# A minibinder against succinyl-diaminopimelate desuccinylase

The starting design was an 84-residue minibinder that laid its first helix across helices and adjoining loops of succinyl-diaminopimelate desuccinylase from Bacteroidota. The structures were modeled, not measured, so every effect on binding is a prediction.

Target sequence: MPVESVEQLHAEAVALLKRLISTPSFSREEEAAADLIEQFLRRKGFSPQRQGNNVWCRAENCPPDAPQLLLNSHHDTVRPASGWTKDPFTPLQEEDVLWGLGSNDAGASAVALLAAFCYLSQLPQLPYRLLVAITAEEEISGQGGIASLLPQLGDIALAIVGEPTLGQLAIAEKGLMVLDCLVRGQAGHAARDEGENALYKALPLLEWFRTHQFPKVSPLLGPVKMSVTQIQAGQQHNVVPDECRFVVDVRTNECYQNEELLALIRQGVSAEVTPRSTRLNSSGIASDHPLLQRAREMGLSLFGSPTLSDQALMPFPSVKIGPGDSARSHTADEYIRLSEIRAGIQLYIDLLQDLHL

Starting binder sequence: DDDDDDSLSVFFSGDSEDYKSELRFIIFILKIFIFRRRRKGRDPSKLEEALEQAEKALENGVIKKVYLIIKNGKVEVVFDFEEQ

Predicted complex (target, then binder):
């Protein structure tokens, strides 16, 4: 295959992004977008694989026993916000600006990673086994997205997750656990000293969630934060409630696994505590990882991200970085600059070329 | 390789509520190009001067016009502040 310059790959990335914008790809409705990405990789001379709406591909210029490096972004979008003044599915370019739904989140990162994959695959040899995966259902943390693909990929030493970060490197990301709590009592007439009031039994538990501080505090993400956000008890004013249900939103940090926090919470409260899921762990990377040494050489800004991405589903080291600005995500008249895509391609190449894991 | 890999042009003008976002983007680009010049054994000093100017501009207020051109190993940066 002919060797392509970054300039040529940028032009192809922009062309692909325009086609992706023209192709609605709401979560669980991404088949046509996945087809486009699969076709792009085939035209570039690769042999992509498909699982549902996930598309993935390995580079062949790699030692067979080297550690794996995953490049990941998503092709699904949210539905358009109500204030759009332009057609969200018509790629409109005015000079350096390209308008369209998904142009910023995360189409620009997806096509920049695909371009970087193509570029790195042209090199004589990589010190890692490079793979790219553009996946579905990220906006809903769905079971049919990256989580369904990971078992096929083998051990992954590092993932680069493409999301709009203004080229800043997120080295830690908050996780999420939602707890359904049930306190039981015993019904009785409210006018008498009978029964066990479940609502009153819940009060010290609500106070525990409000005030408890887990001892491990992330320097980047801060402490684990727990918020009781819903409560319901009772059916009739004259009947002592025999159950109280409340919901706790838990924002986690990299110092704990969600299962570990769940166990600690169950030790601290006398409610029946049921997580809706423990899947969305905080994610990040060790401070001495070779990637961070490279990032410091590049002068990249490092931060802890308050927002959730597919990193939450990755039980291996990962970072989040890409072109565009998170302030544009999920908003009307979403856009990306073509020069941001160009800089993003170069960012990924410089971050990864000659990186030793 | 310098000619093709180092070419980038960014233009924006007018007083903008988003000028800080545009300056942060310029800063990001400059950091990438500084890194690449150092890796190739080339002098990054023009880019470093531009980076310092961009960082000062981020602190100093409304920008009327900014452009950055990197081409053929040459760097041109203009910051044009609104008169007060």
């Amino acid at each position: 295959m002919p060797v392509e310059s970054v300039e040529q790959l940028h032009a192809e990335a922009v062309a692909l992004l325009k086609r992706l914008i023209s192709t609605p790809s709401f979560s669980r409705e991404e088949e046509a977008a996945a087809d486009l990405i699969e076709q792009f990789l085939r035209r570039k001379g690769f042999s992509p694989q498909r699982q549902g709406n996930n598309v993935w591909c390995r580079a062949e210029n790699c030692p067979p026993d080297a550690p794996q490096l995953l490049l990941n972004s998503h092709h699904d979008t949210v539905r358009p916000a109500s204030g759009w003044t332009k057609d969200p599915f018509t790629p409109l370019q005015e000079e350096d600006v390209l308008w369209g739904l998904g142009s910023n989140d995360a189409g620009a990162s997806a096509v920049a990673l695909l371009a970087a994959f193509c570029y790195l695959s042209q090199l004589p040899q990589l010190p890692y086994r490079l793979l790219v995966a553009i996946t579905a259902e990220e906006e809903i943390s769905g079971q049919g997205g990256i989580a369904s693909l990971l078992p096929q990929l083998g051990d992954i030493a590092l993932a680069i997750v493409g999301e709009p970060t203004l080229g800043q490197l997120a080295i830690a990301e908050k996780g999420l656990m939602v707890l359904d709590c049930l306190v039981r009592g015993q019904a009785g007439h409210a006018a008498r000293d009978e029964g066990e009031n479940a609502l009153y039994k819940a009060l010290p538990l609500l106070e525990w969630f409000r005030t408890h501080q887990f001892p491990k505090v992330s320097p980047l993400l801060g402490p684990v934060k727990m918020s009781v956000t819903q409560i319901q008890a009772g059916q009739q004013h004259n009947v002592v409630p025999d159950e109280c249900r409340f919901v706790v939103d838990v924002r986690t940090n990299e110092c704990y696994q969600n299962e570990e926090l769940l166990a600690l919470i169950r030790q601290g409260v006398s409610a029946e505590v049921t997580p809706r899921s423990t899947r969305l762990n905080s994610s990040g990377i060790a401070s001495d990882h070779p990637l961070l040494q490279r990032a410091r050489e590049m002068g990249l800004s490092l931060f802890g991200s308050p927002t959730l991405s597919d990193q939450a589903l990755m039980p291996f080291p990962s970072v989040k970085i890409g072109p565009g600005d998170s302030a544009r995500s999920h908003t009307a008249d979403e856009y990306i600059r073509l020069s941001e895509i160009r800089a993003g391609i170069q960012l990924y190449i410089d971050l990864l070329q000659d990186l030793h894991l | 390789d310098d000619d093709d890999d180092d070419s980038l042009s960014v233009f924006f003008s007018g007083d903008s509520e988003d000028y800080k976002s545009e300056l942060r983007f310029i800063i990001f680009i400059l950091k990438i190009f500084i890194f690449r010049r150092r890796r190739k054994g080339r002098d990054p000093s023009k880019l470093e001067e531009a980076l310092e100017q961009a960082e000062k501009a981020l602190e100093n207020g409304v920008i009327k016009k900014v452009y950055l051109i990197i081409k053929n190993g040459k760097v041109e940066v203009v910051f044009d502040f609104e008169e007060q």

Early in the binder helix, S21 hydrogen-bonded to target D325 and E22 paired with target R337. Binder F25, F28, I32 and F35 formed a hydrophobic stripe running from target S339 past L347 to M298, while binder K31 reached the backbone of target G299. At the far end, binder R36 lay against target Q346 and D350, and binder R39 paired with target D354, close to the like charge of target R294.

## The helix and the neighboring strand

Trial 1 substituted E to L at position 22, R to K at position 36 and R to Y at position 39, and was predicted to be strongly deleterious. It removed the binder's charged partners for target R337 and D354, at opposite ends of the helix. The variant could not be placed reliably, so no single substitution could be blamed.

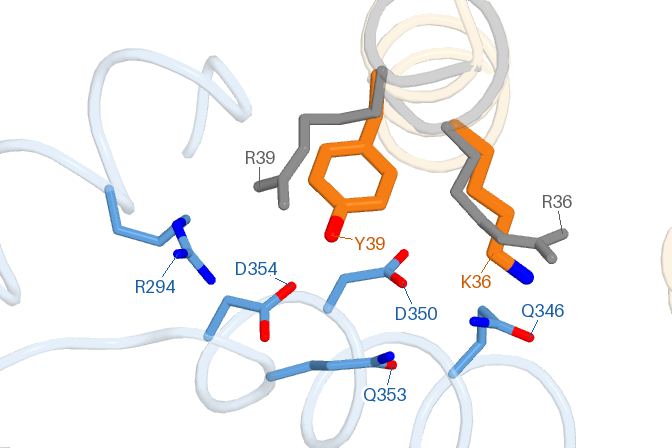
R to Y at position 39 and R to K at position 36, overlaid on the earlier pose, with old side chains gray, new ones orange, and target residues including R294, D350 and D354 blue. Only one of the repeated predictions is pictured each time, with dashes for its possible hydrogen bonds; only those that persist from model to model count as bonds in the text.

In trial 2, L to F at position 8 and R to Q at position 24 outperformed the start in silico and gave the new working design. On the binder's first strand, L8 had only grazed target S339 and R342, whereas the larger ring rested against both and reached A343. Binder Q24 brushed target L166 and Q168, where arginine had made no lasting contact. Binder F12 also gained contact with target R337, and binder F25 with target A343. Better strand packing plausibly helped, though neither substitution was tested alone.

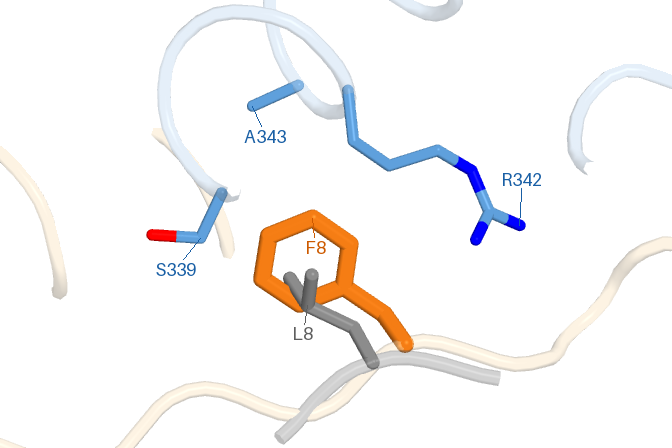
L to F at position 8, beside target S339, R342 and A343.

Trial 3 combined V to Q at position 10, F to W at position 28 and F to R at position 35, a set computed to be highly unfavorable. Binder V10 had touched target S339, binder F28 target G167, A343 and L347, and binder F35 the patch around target M298. No dependable pose emerged. Extra bulk at position 28, or a positive charge beside target R294, may have disrupted the stripe.

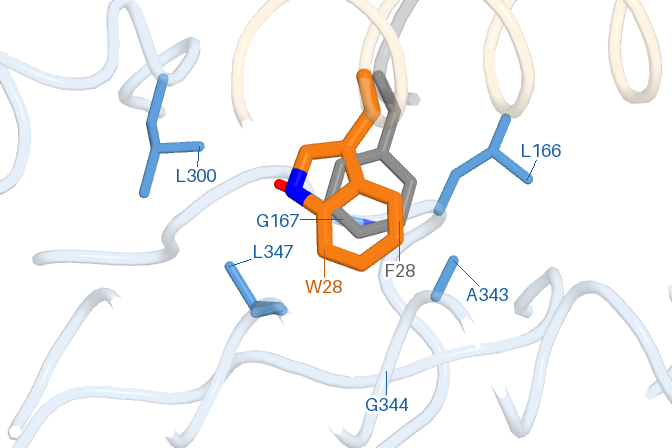
F to W at position 28, overlaid on the earlier pose near target G167, A343 and L347.

Trial 4, with F to M at position 8, R to K at position 36 and R to H at position 39, underperformed in silico. The methionine kept target R342 and A343 but lost S339. The lysine kept target Q346 but lacked the salt bridge that arginine now made with D350, and the histidine lost target D354. Any of these losses could have contributed.

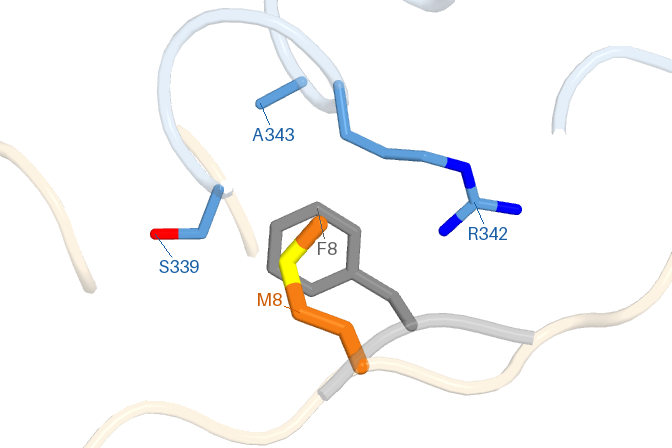
F to M at position 8, with target S339, R342 and A343.

## The hydrophobic stripe and its flanks

Trial 5 made E to I at position 22, F to W at position 25 and F to L at position 35, and was expected to hurt badly. It removed the charge facing target R337, enlarged the ring over S339, E340 and A343, and shrank the side chain against R294, E297, M298 and D350. Without a trustworthy pose, these effects could not be separated.

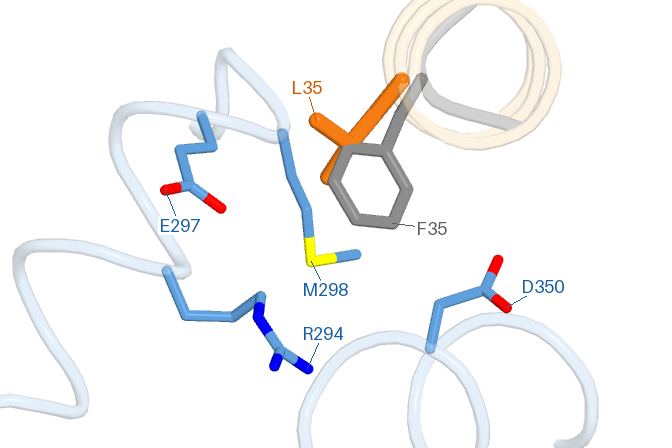
F to L at position 35, superimposed on the earlier pose among target R294, E297, M298 and D350.

Trial 6 brought D to S at position 4, V to T at position 10 and F to L at position 28, which were predicted to be beneficial and carried forward. Threonine, shaped like valine but bearing a hydroxyl, turned the contact with target S339 into a hydrogen bond. The leucine kept target G167 but gave up A343 and L347, and binder loop position 4 had no stable contact either way. The hydrogen bond was a plausible contributor, but was not isolated.

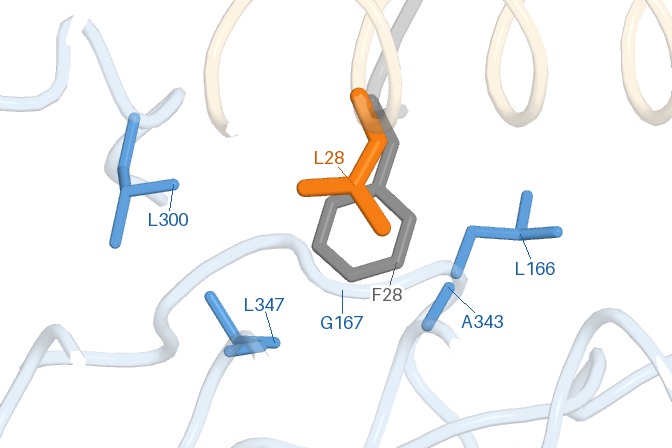
F to L at position 28, near target G167, A343 and L347.

In trial 7, E to S at position 22, F to R at position 25 and R to Y at position 39 underperformed severely in silico. The binding mode became uncertain. Possible causes were removing the partners of target R337 and D354, or placing a charge where a ring had covered target S339, E340 and A343.

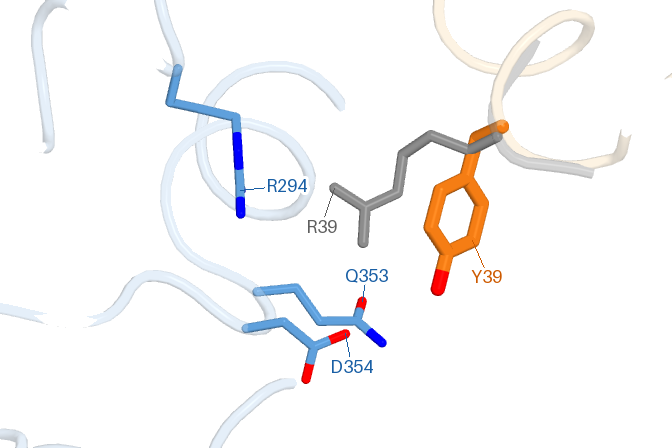
R to Y at position 39, overlaid on the earlier pose with target R294, Q353 and D354.

Trial 8 substituted F to K at position 12, I to F at position 32 and R to H at position 36, and was computed to be very unfavorable. Again the variant had no reliable placement. Lysine may have repelled target R337, phenylalanine may have crowded target Q346 and L347, and histidine probably could not replace the salt bridge to target D350.

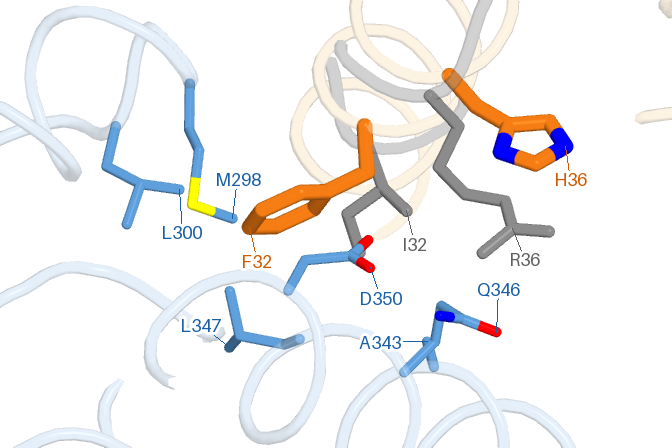
I to F at position 32 and R to H at position 36, superimposed on the earlier pose near target Q346, L347 and D350.

## Around target R337 and the binder loop

Trial 9 tested F to Y at position 12 alone, and it was predicted to be neutral. The hydroxylated ring only skimmed target R337, which phenylalanine had leaned on. Binder I29 gained contact with target A343 while binder R36 lost its salt bridge to target D350, perhaps an even trade. The phenylalanine stayed.

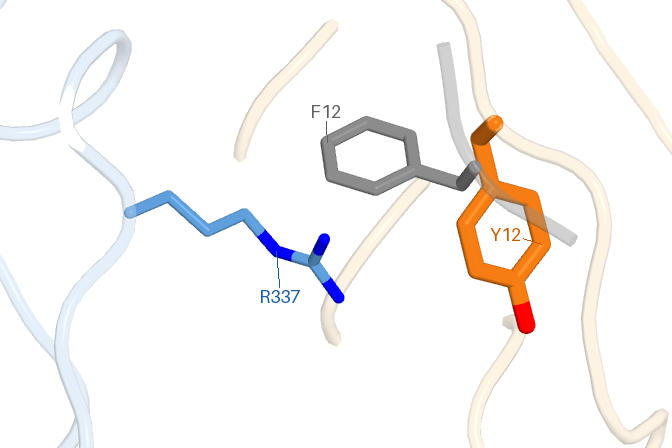
F to Y at position 12, beside target R337.

In trial 10, E to Y at position 22 was expected to make little difference and was not kept. The salt bridge to target R337 gave way to packing, an interaction that suits aromatic rings and arginine. Binder D18 gained a hydrogen bond to target Y335, and binder Q24 settled against target L166. The salt bridge therefore appeared replaceable.

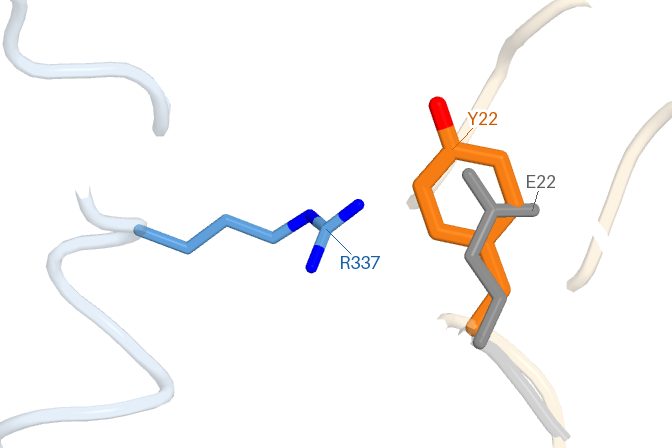
E to Y at position 22, next to target R337.

Trial 11, D to N at position 15, performed about like the working design in silico and was set aside. Neither side chain engaged the target steadily from this loop, which probably explained why removing the charge mattered little.

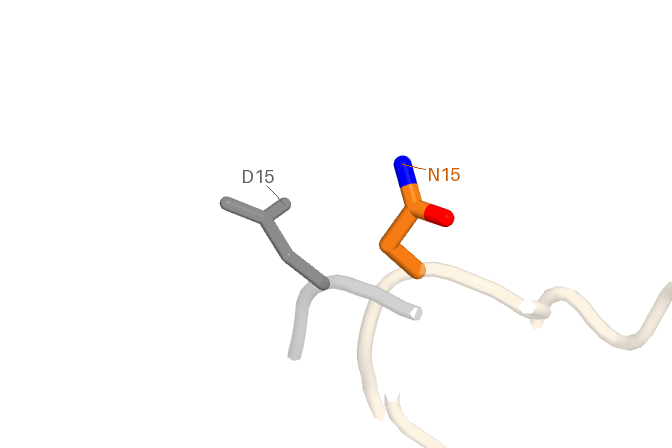
D to N at position 15, with no target residue near enough to draw.

## Around target S339 and along the helix

Trial 12 introduced S to P at position 16, F to L at position 25 and V to S at position 66, a combination computed to be favorable and adopted. The leucine held target S339 and E340 but released A343. Neither binder position 16, in the loop, nor 66, on the second strand, made persistent contact before or after. However, binder D18 gained a hydrogen bond to target Y335 and a salt bridge to R337, and binder S21 hydrogen-bonded to target R328. Proline may have stiffened the loop, although its share was not isolated.

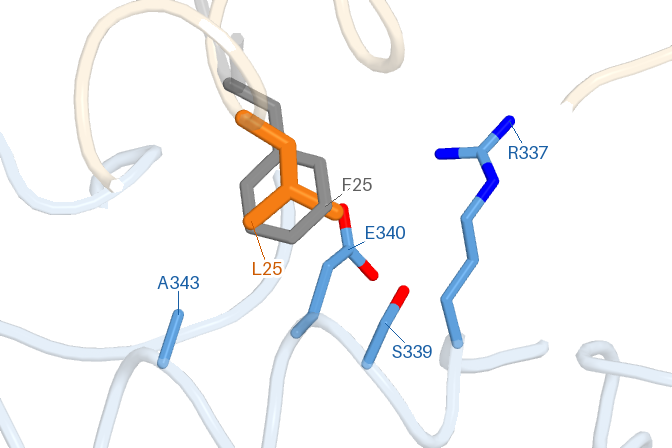
F to L at position 25, with target R337, S339, E340 and A343.

In trial 13, S to Y at position 4, F to Y at position 8 and R to Y at position 36 were together predicted to be deleterious. Binder Y4 lost serine's glancing contacts with target E7 and R342. Binder Y8 left target R342 and A343 and merely grazed S339, whose hydrogen bond with binder T10 disappeared. Binder Y36 lost target Q346 and D350. New contact between binder I32 and target A343 apparently did not compensate.

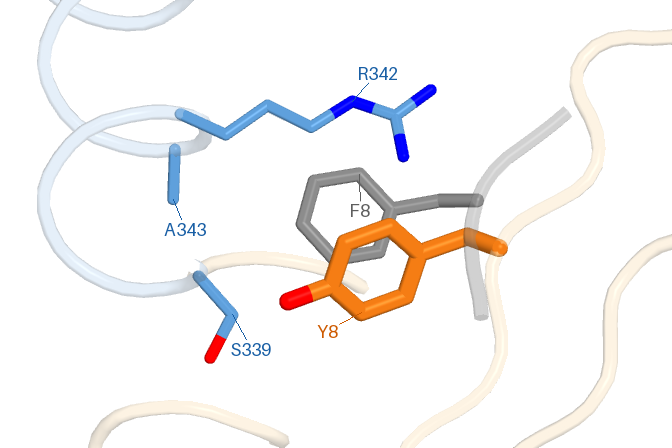
F to Y at position 8, near target S339, R342 and A343.

Trial 14 paired L to A at position 25 with K to R at position 31, and was expected to hurt greatly. The arginine preserved lysine's packing and backbone hydrogen bond at target G299. The alanine lost target S339 and scarcely reached E340, and binder F8 lost target A343. This suggested that alanine was too small, without clearing the arginine.

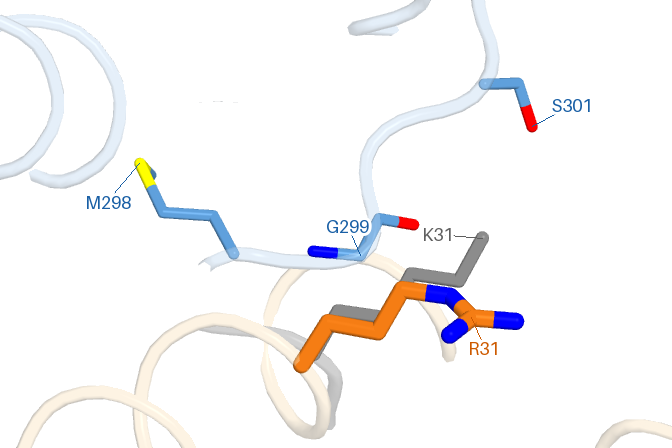
K to R at position 31, beside target M298, G299 and S301.

Trial 15 repeated E to Y at position 22, which outperformed the working design in silico and was kept. Tyrosine retained glutamate's packing against target R337 without the salt bridge. Binder S7 gained a backbone hydrogen bond to target R342, and binder T10 a hydrogen bond to target D96. Meanwhile, target R337 lost its contact with binder F12 and its salt bridge with binder D18, and binder D15 approached the like charge of target E94. Since this substitution had been neutral in trial 10, its value seemed to depend on the changes from trial 12.

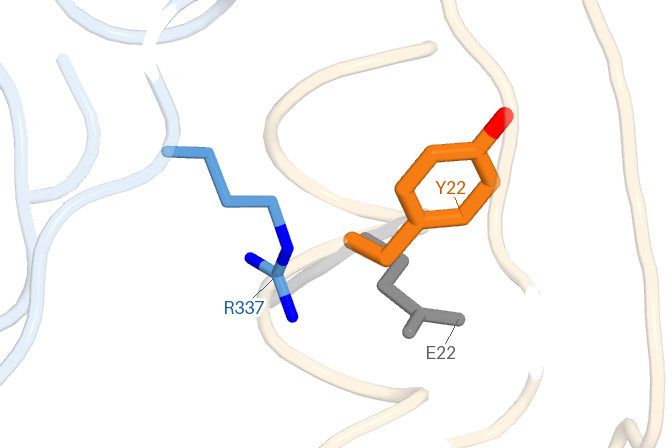
E to Y at position 22, shown with target R337.

## The interface as a whole

The best design came from trial 15 and far outperformed the start in silico. It carried the new residues S4, F8, T10, P16, Y22, Q24, L25, L28 and S66.

Final binder sequence: DDDSDDSFSTFFSGDPEDYKSYLQLIILILKIFIFRRRRKGRDPSKLEEALEQAEKALENGVIKKSYLIIKNGKVEVVFDFEEQ

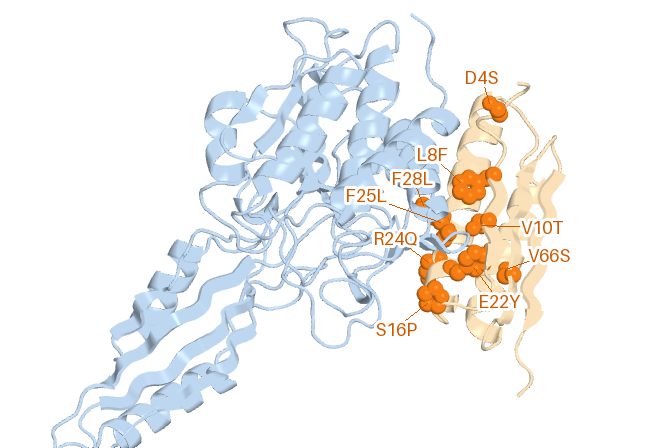
The final complex, with the target pale blue, the binder pale orange and side chains differing from the start as orange spheres.

The predictions favored a hydrophobic helix face, with binder L25 over target S339 and E340, binder L28 and I32 around target L347, and binder F35 against target M298. Binder K31 and R36 flanked it, bonding to target G299 and D350 respectively. Beside the helix, the models preferred phenylalanine at position 8 against target R342 and A343, and a small hydroxyl side chain at 10 for target S339 and D96. They also favored proline at 16, which finally rested on target V97, W99 and Y335, and in that setting tyrosine at 22 against target R337.

The predictions disfavored replacing binder R36 or R39, although the latter had no steady final contact. They also went against methionine or tyrosine at 8, a tiny, charged or oversized residue at 25, more bulk at 28 or 32, and losing the ring at 35. Each of these cautions came from combined substitutions, so none was established alone.